The target is a DUF4864 domain-containing protein from Alphaproteobacteria.

Target sequence: MSVFCNPSYTTKNIQLWFVALAWISGCFITFDLSASDSEQGKVRAVIEAQIDAMAMDDWPKAYSYAAPSIRKRFGSPQYFRTMVLRGYKIVYRPRIVSFEGKKDFGDTPGYVFHMVGLDGKAARVAYFMVNDRDEGWRIAGVQLFAIKGKII

Starting binder sequence: DVEDLSEEEKLRKIVELLKEIFETQSEMYEIMEEAKTNPKLKRKFKRLFKRLEKLIKEIEKYPGYKGQGQFHYERLKKYL

Predicted starting complex, target first:
């Protein structure tokens, strides 16, 4: 039987690919991996929907993708817009949005994207998410990281 | 205090504070895991956190910036 290629994160991450390969009948194509991939897909959809809403200048819709606690702190889509355009402009109509993967920042997972803004500057952008009981996945924080040796 | 500044001066200070906050947070996240086992980096992490607290206090003086960086502040505080 062929080697089981387990994409292990030897750092003891919880994303275990322990597919129940003990039953390698080939017919078990979609077990627990689909559930994990499905949640990541839902998270990415929310992030991409916010970027799309901002690109359409639909700031009330973009604001709605922020977590309730974030919305309470800003108080309005207008203040949210100001913060984005002054501090996170790379997420406003980026030229490139490329998902790089999930990374743990302490005990909090971050969804990391390589982005290139309209001005051609690149950064890695980590999205920190919460799964709100009433609203589903929402964006709780965003952190920009400069890219070392960046080529712009 | 803040009300004594011209609108242009307020904007300039806000932009600079945002840059410093983002840079401080970014550096803290970059060293966070290694700082768990490296005492030199742990001391640096704590110094950065104190700087972050000062910067947040300053930017919260401006209307619309209350709560700036609160999510990151609370996450990073757990690793002091």
């Amino acid at each position: 039987m062929s080697v089981f290629c387990n994409p292990s994160y030897t750092t003891k991450n919880i994303q275990l690919w322990f597919v129940a390969l003990a039953w390698i009948s080939g017919c078990f194509i979609t077990f627990d991996l689909s559930a994990s991939d499905s949640e990541q897909g839902k998270v990415r959809a929310v992030i991409e929907a916010q970027i799309d809403a901002m690109a359409m200048d639909d700031w009330p819709k973009a604001y709605s993708y922020a977590a309730p606690s974030i919305r309470k702190r800003f108080g309005s889509p207008q203040y949210f817009r100001t913060m984005v355009l002054r501090g996170y402009k790379i997420v406003y109509r980026p030229r490139i949005v490329s998902f790089e993967g999930k990374k743990d920042f302490g005990d909090t997972p971050g969804y990391v994207f390589h982005m290139v803004g309209l001005d051609g500057k690149a950064a890695r952008v980590a999205y920190f998410m919460v799964n709100d009981r009433d609203e589903g996945w929402r964006i709780a924080g965003v952190q920009l990281f400069a890219i070392k040796g960046k080529i712009i | 205090d803040v009300e004594d500044l011209s609108e242009e001066e307020k904007l300039r200070k806000i932009v600079e504070l945002l840059k410093e906050i983002f840079e401080t947070q970014s550096e803290m996240y970059e060293i966070m895991e290694e700082a768990k086992t490296n005492p030199k980096l742990k001391r640096k992490f704590k110094r950065l956190f104190k700087r972050l607290e000062k910067l947040i206090k300053e930017i919260e003086k401006y209307p619309g910036y209350k709560g700036q960086g609160q999510f990151h502040y609370e996450r990073l505080k757990k690793y002091l």

All structures and binding outcomes here are predictions from modelled complexes, not measurements.

## Design 1

Problem: How is Q25E predicted to affect complex formation with the target?

Solution: Complex formation is predicted to be disfavoured. The substitution puts a negative charge in the binder's first helix. Neither the starting design nor the variant docks reliably, so contacts cannot explain the result. Gln25 stays.

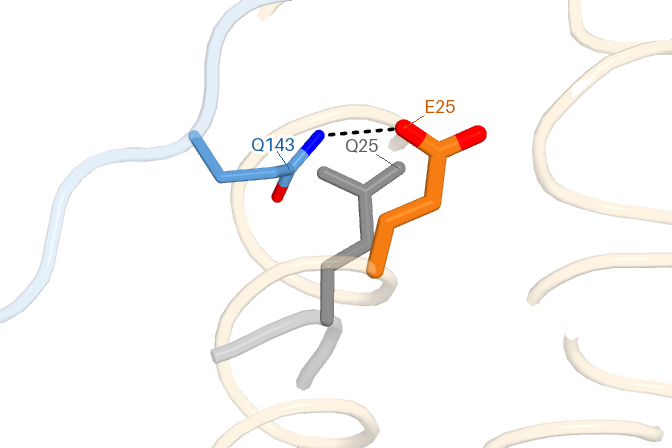
Q25E with target Gln143, showing the old side chain in gray, the new one in orange and the target in blue. Only one of the repeated predictions is pictured each time, with dashes for its possible hydrogen bonds; the discussion ignores those that don't recur across predictions.

## Design 2

Problem: Does Q25M improve predicted binding?

Solution: No, the binder is expected to bind worse. Methionine replaces a polar amide with a hydrophobic chain, and the binder's placement remains uncertain. Both substitutions at this position remove the amide, which hints that it is useful.

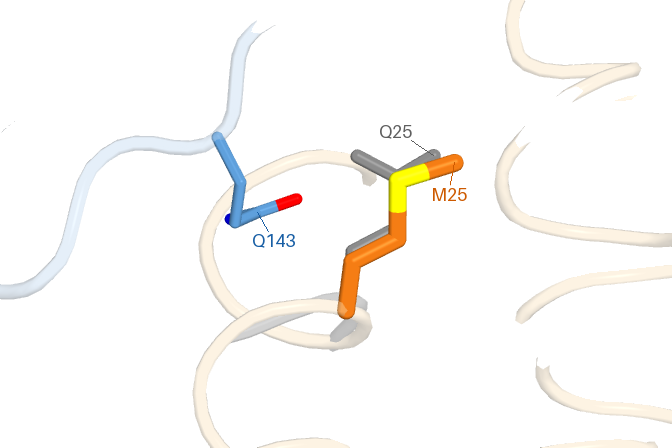
Q25M with target Gln143.

## Design 3

Problem: Is the E30Q variant predicted to bind worse than the starting design?

Solution: No, they are predicted to be comparable. Removing this charge from the first helix still yields no dependable docking arrangement, and Glu30 is kept.

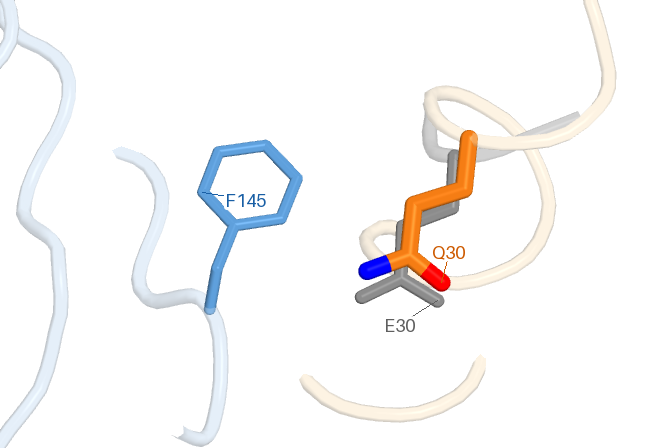
E30Q with target Phe145.

## Design 4

Problem: Predict the effect of L18A on complex formation.

Solution: It is predicted to be disfavoured. Alanine removes hydrophobic bulk from the first helix, but neither complex is certain enough to show why that matters. Leu18 stays.

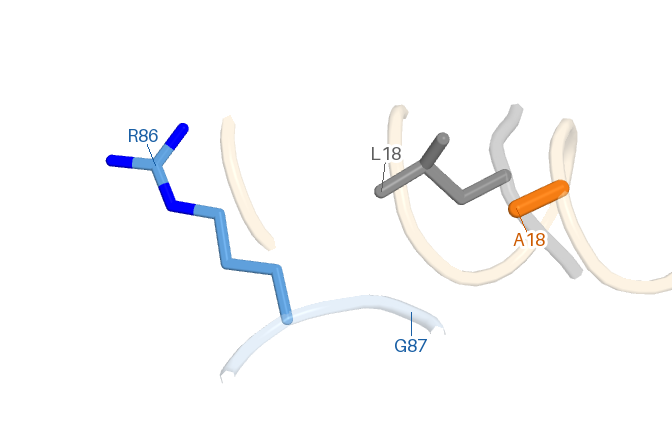
L18A with target Arg86 and Gly87.

## Design 5

Problem: Does L11D improve predicted binding?

Solution: Yes, predicted binding rises sharply. The binder now has a well-defined place on the target, with Asp11, in its first helix, forming a salt bridge to Arg86 on a target helix. A carboxylate plausibly suits this charged neighbour better than leucine does, though that does not show the bridge itself causes the gain. L11D is carried forward as the best design so far.

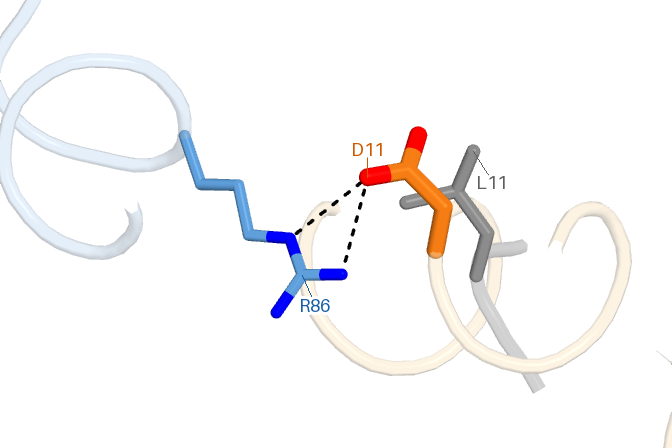
L11D with target Arg86.

## Design 6

Problem: Is the S26T variant predicted to bind worse than the best design so far?

Solution: Yes, it is predicted to be far worse. Ser26, in the binder's first helix, rests against Phe145 on a target strand. With threonine, reliable docking is lost. The added methyl branch may crowd a tight spot, and it also suits a helix poorly. Ser26 stays.

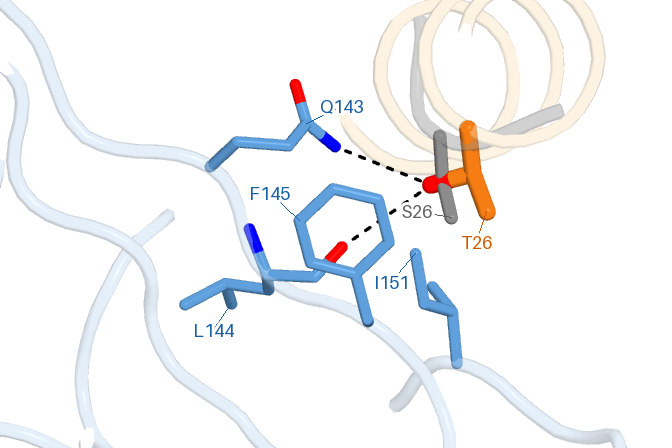
S26T with target Gln143, Leu144, Phe145 and Ile151.

## Design 7

Problem: What is the expected effect of L18D on complex formation?

Solution: It is predicted to be disfavoured. Binder Leu18 lies against target Arg86, and Asp18 forms a salt bridge with it instead. Binder Lys66 gains contact with target Phe74 and Tyr79, and binder Gln68 hydrogen-bonds to target Tyr88.

However, Arg86 loses its salt bridge to binder Asp11 and its hydrogen bond to binder Tyr65, and binder Lys78 parts from target Asp107. The new bridge seems only to displace an existing one while sacrificing hydrophobic packing. Leu18 is kept.

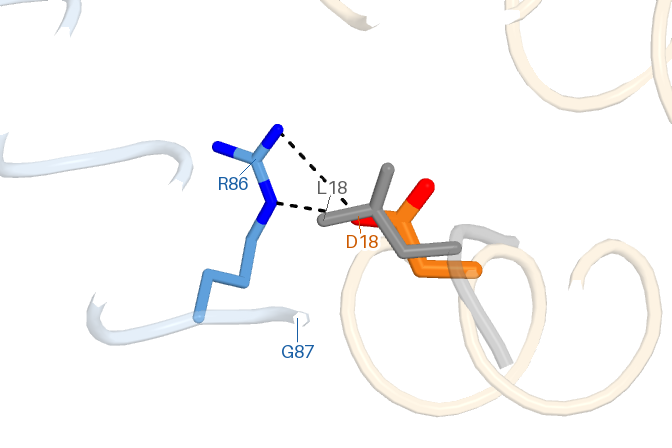
L18D with target Arg86 and Gly87.

## Design 8

Problem: Does G64K improve predicted binding?

Solution: No, predicted binding falls. Gly64, in a binder loop, only grazes target Phe74 and Tyr79. Lysine packs against that tyrosine, but binder Ile14 loses contact with target Arg86. The loop may need glycine's flexibility to let the binder seat properly, and Gly64 stays.

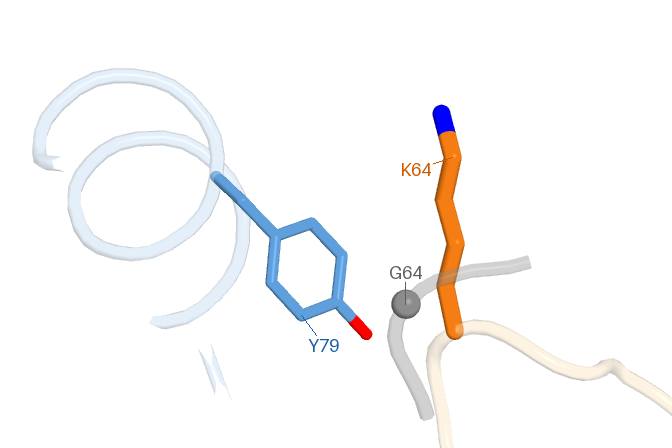
G64K with target Tyr79.

## Design 9

Problem: Is the D11Y variant predicted to bind worse than the best design so far?

Solution: Yes, the prediction is worse. Tyrosine leans on target Arg86 in place of the salt bridge, and binder Tyr65 and Gln68 gain contact with target Met83. Meanwhile binder Ile14 and Val15 leave Arg86, and binder Gln25 loses its hydrogen bond to target Gln143. The bulky ring probably disturbs how the first helix sits. Asp11 stays.

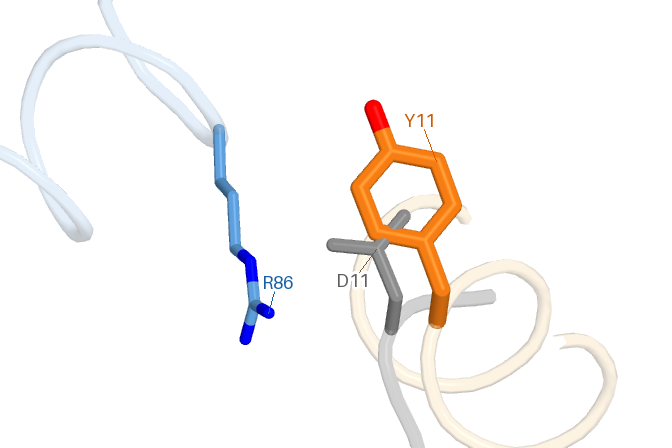
D11Y with target Arg86.

## Design 10

Problem: Predict the effect of M32F on complex formation.

Solution: It is predicted to be strongly disfavoured. Met32, in the binder's first helix, only brushes target Phe105 and Gly106, whereas phenylalanine packs against both. The added contact does not explain the decline, though a rigid ring might strain the fit. Met32 is kept.

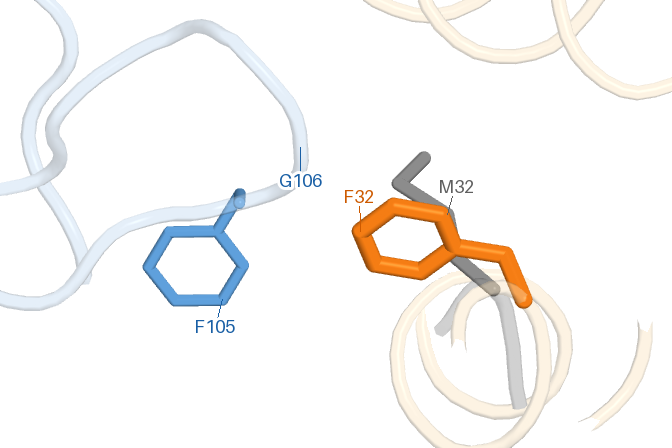
M32F with target Phe105 and Gly106.

## Design 11

Problem: Does D11S improve predicted binding?

Solution: No, predicted binding stays about the same. Serine gives up the salt bridge and scarcely reaches target Arg86, so the bridge appears dispensable. Since aspartate and serine both outperform leucine and tyrosine, binder position 11 seems to favor a small polar side chain over a bulky one. Asp11 stays.

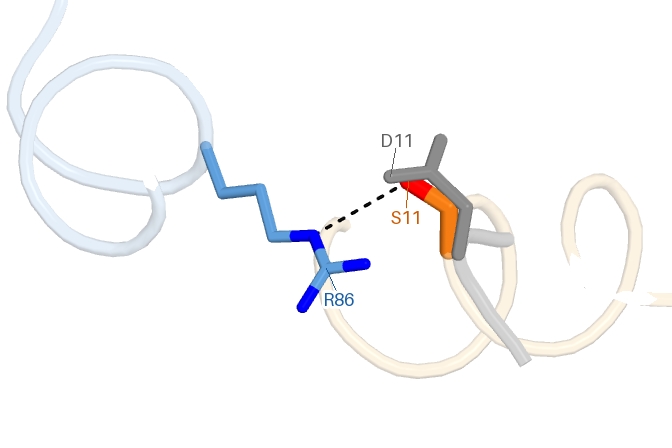
D11S with target Arg86.

## Design 12

Problem: Is the V15A variant predicted to bind worse than the best design so far?

Solution: Yes, it is expected to be worse. Binder Val15 packs against target Arg86, while alanine makes no lasting contact. Farther along the first helix, Gln25 also loses its hydrogen bond to target Gln143. Valine's bulk probably helps hold that helix in position, and it is retained.

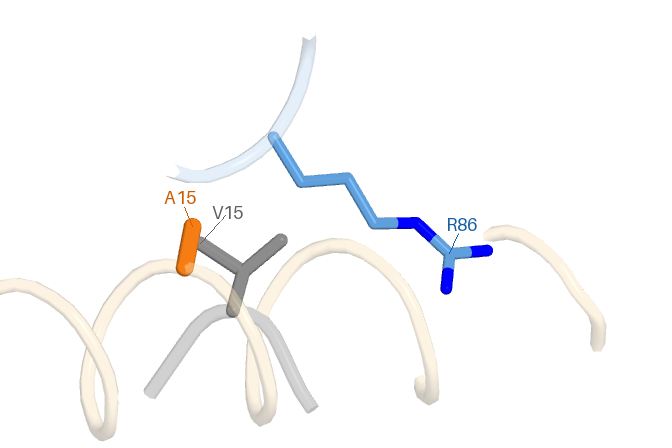
V15A with target Arg86.

## Design 13

Problem: How is S26A predicted to affect complex formation?

Solution: Complex formation is predicted to be favoured. Both side chains sit against target Phe145, so the likely gain lies in the quality of the fit. Alanine stays small, removes a polar hydroxyl from beside an aromatic ring and supports a helix well. The best design so far becomes L11D+S26A.

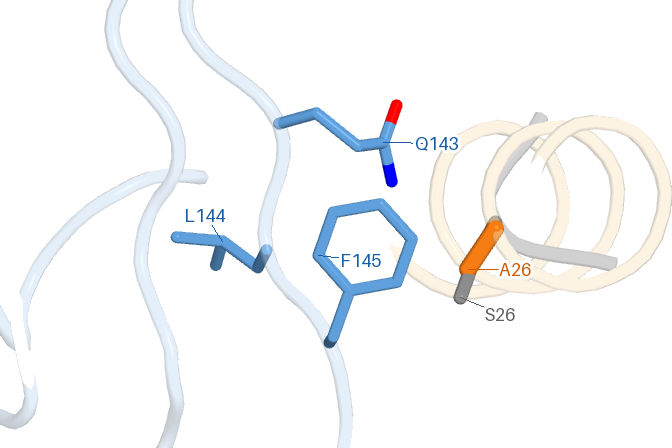
S26A with target Gln143, Leu144 and Phe145.

## Design 14

Problem: Does Y29L improve predicted binding?

Solution: No, predicted binding drops steeply. Tyr29, in the binder's first helix, spans Phe105, Gln143 and Phe145 on the target's strands. With leucine, the binder has no dependable placement. A shorter, nonaromatic side chain probably cannot cover this broad patch. Tyr29 stays.

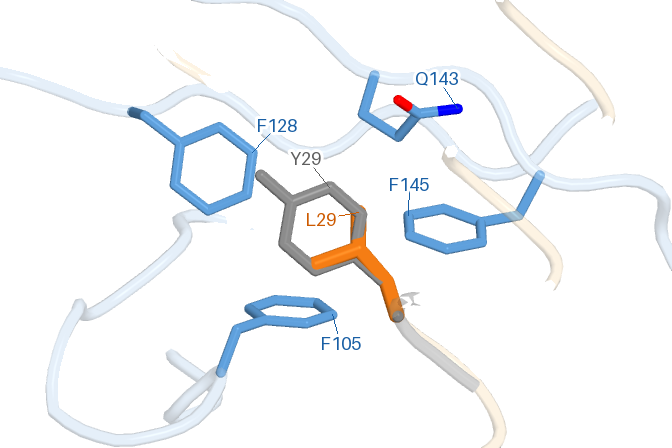
Y29L with target Phe105, Phe128, Gln143 and Phe145.

## Design 15

Problem: Is the A26V variant predicted to bind worse than the best design so far?

Solution: Yes, the prediction is far worse. Binder Ala26 fits against target Phe145, but valine leaves the docking uncertain, as threonine does. Both branch close to the backbone and only threonine is polar, so shape is the likelier obstacle. Ala26 stays.

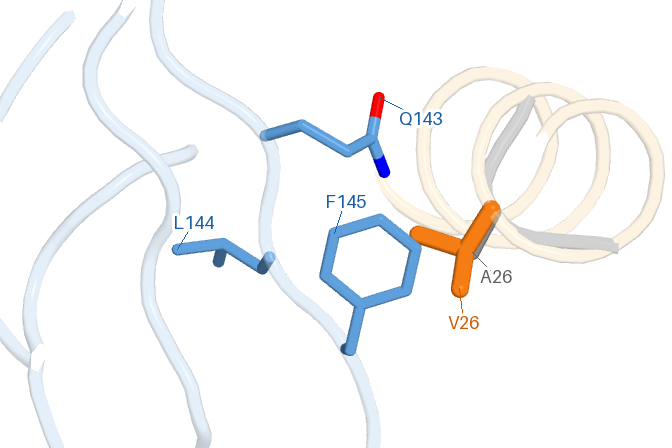
A26V, with the variant overlaid on the earlier design's pose, alongside target Gln143, Leu144 and Phe145.

## Design 16

Problem: Predict the effect of I31M on complex formation.

Solution: It is predicted to be essentially unaffected. Neither residue at this position in the binder's first helix keeps contact with the target, consistent with a hydrophobic exchange making little difference. Ile31 is kept.

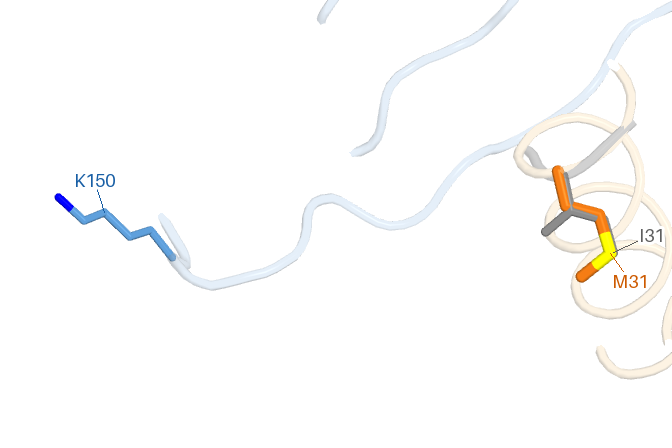
I31M with target Lys150.

## Design 17

Problem: Does F22I improve predicted binding?

Solution: Yes, predicted binding goes up. Phe22, in the binder's first helix, packs against target Gly87 and Tyr88, and its backbone hydrogen-bonds to target Gln143. Isoleucine keeps these contacts and also reaches target Leu144, although binder Met32 loses touch with target Phe105. The compact side chain seems to fit better between the target's helix and strand. The best design so far becomes L11D+S26A+F22I.

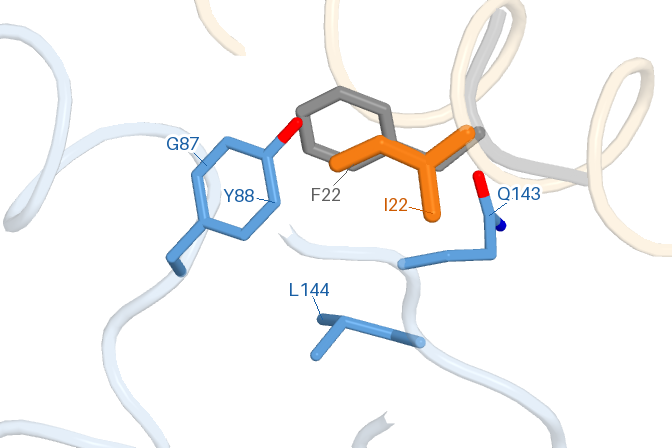
F22I with target Gly87, Tyr88, Gln143 and Leu144.

## Design 18

Problem: Is the Y29I variant predicted to bind worse than the best design so far?

Solution: Yes, it is predicted to be far worse. Replacing binder Tyr29, which covers target Phe105, Gln143 and Phe145, again abolishes reliable docking. The similar results with leucine and isoleucine suggest that hydrophobicity alone is insufficient here. Tyr29 stays.

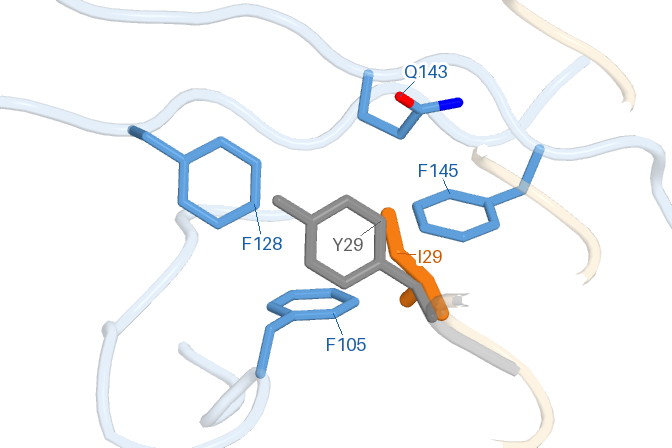
Y29I, with the variant overlaid on the earlier design's pose, alongside target Phe105, Phe128, Gln143 and Phe145.

## Design 19

Problem: What is the expected effect of F71M on complex formation?

Solution: It is predicted to be strongly disfavoured. Phe71, in the binder's third helix, lies on Phe128, Ala140 and Gly141 of the target's strands. With methionine the binder shifts, Met71 merely skims target Arg86, and binder Lys78 loses its salt bridge to target Asp107. The flat ring probably anchors this helix on a surface that alanine and glycine leave open. Phe71 stays.

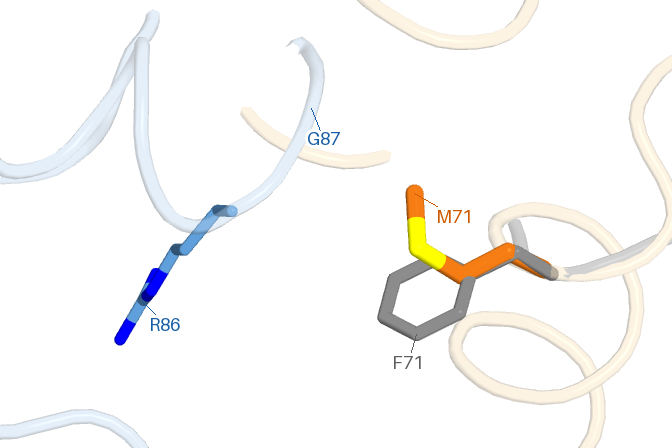
F71M, with the old binder overlaid on the new pose, alongside target Arg86 and Gly87.

## What the target wants

The best design overall is L11D+S26A+F22I, which has a confidently modelled interface and is predicted to bind far better than the start.

Final binder sequence: DVEDLSEEEKDRKIVELLKEIIETQAEMYEIMEEAKTNPKLKRKFKRLFKRLEKLIKEIEKYPGYKGQGQFHYERLKKYL

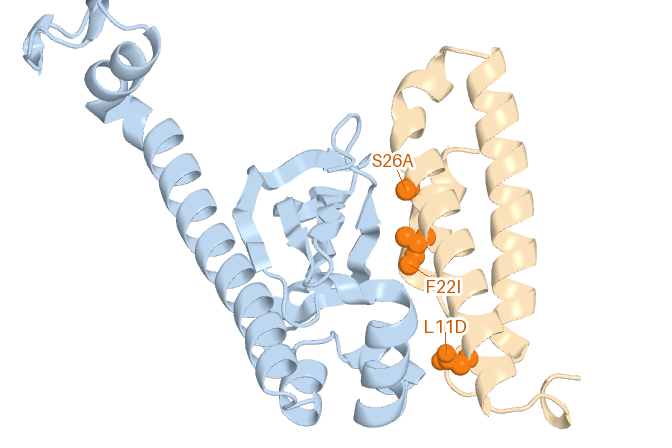
The whole final complex, with the target in pale blue, the binder in pale orange and side chains that differ from the start as orange spheres.

Around target Arg86, the predictions favor a small polar residue at binder position 11, with hydrophobic packing from Ile14, Val15 and Leu18. Farther along that binder helix, they favor isoleucine at 22 against target Gly87, Tyr88 and Leu144, and alanine at 26 against target Phe145. Binder Gln25 hydrogen-bonds to target Gln143, though its replacements are tested only without reliable docking. On the target's strands, the predictions strongly favor the binder's aromatic Tyr29 and Phe71.

Binder Tyr65, Gly67, His72, Arg75, Lys78 and Tyr79 also contact the target but are untested, and Glu30 touches target Phe145.

In the binder, the predictions argue against bulk at 11, alanine at 15, alanine or aspartate at 18, branching at 26, phenylalanine at 32, lysine at 64, and loss of the ring at 29 or 71. They favor side chains that preserve the overall fit over those that simply add a contact.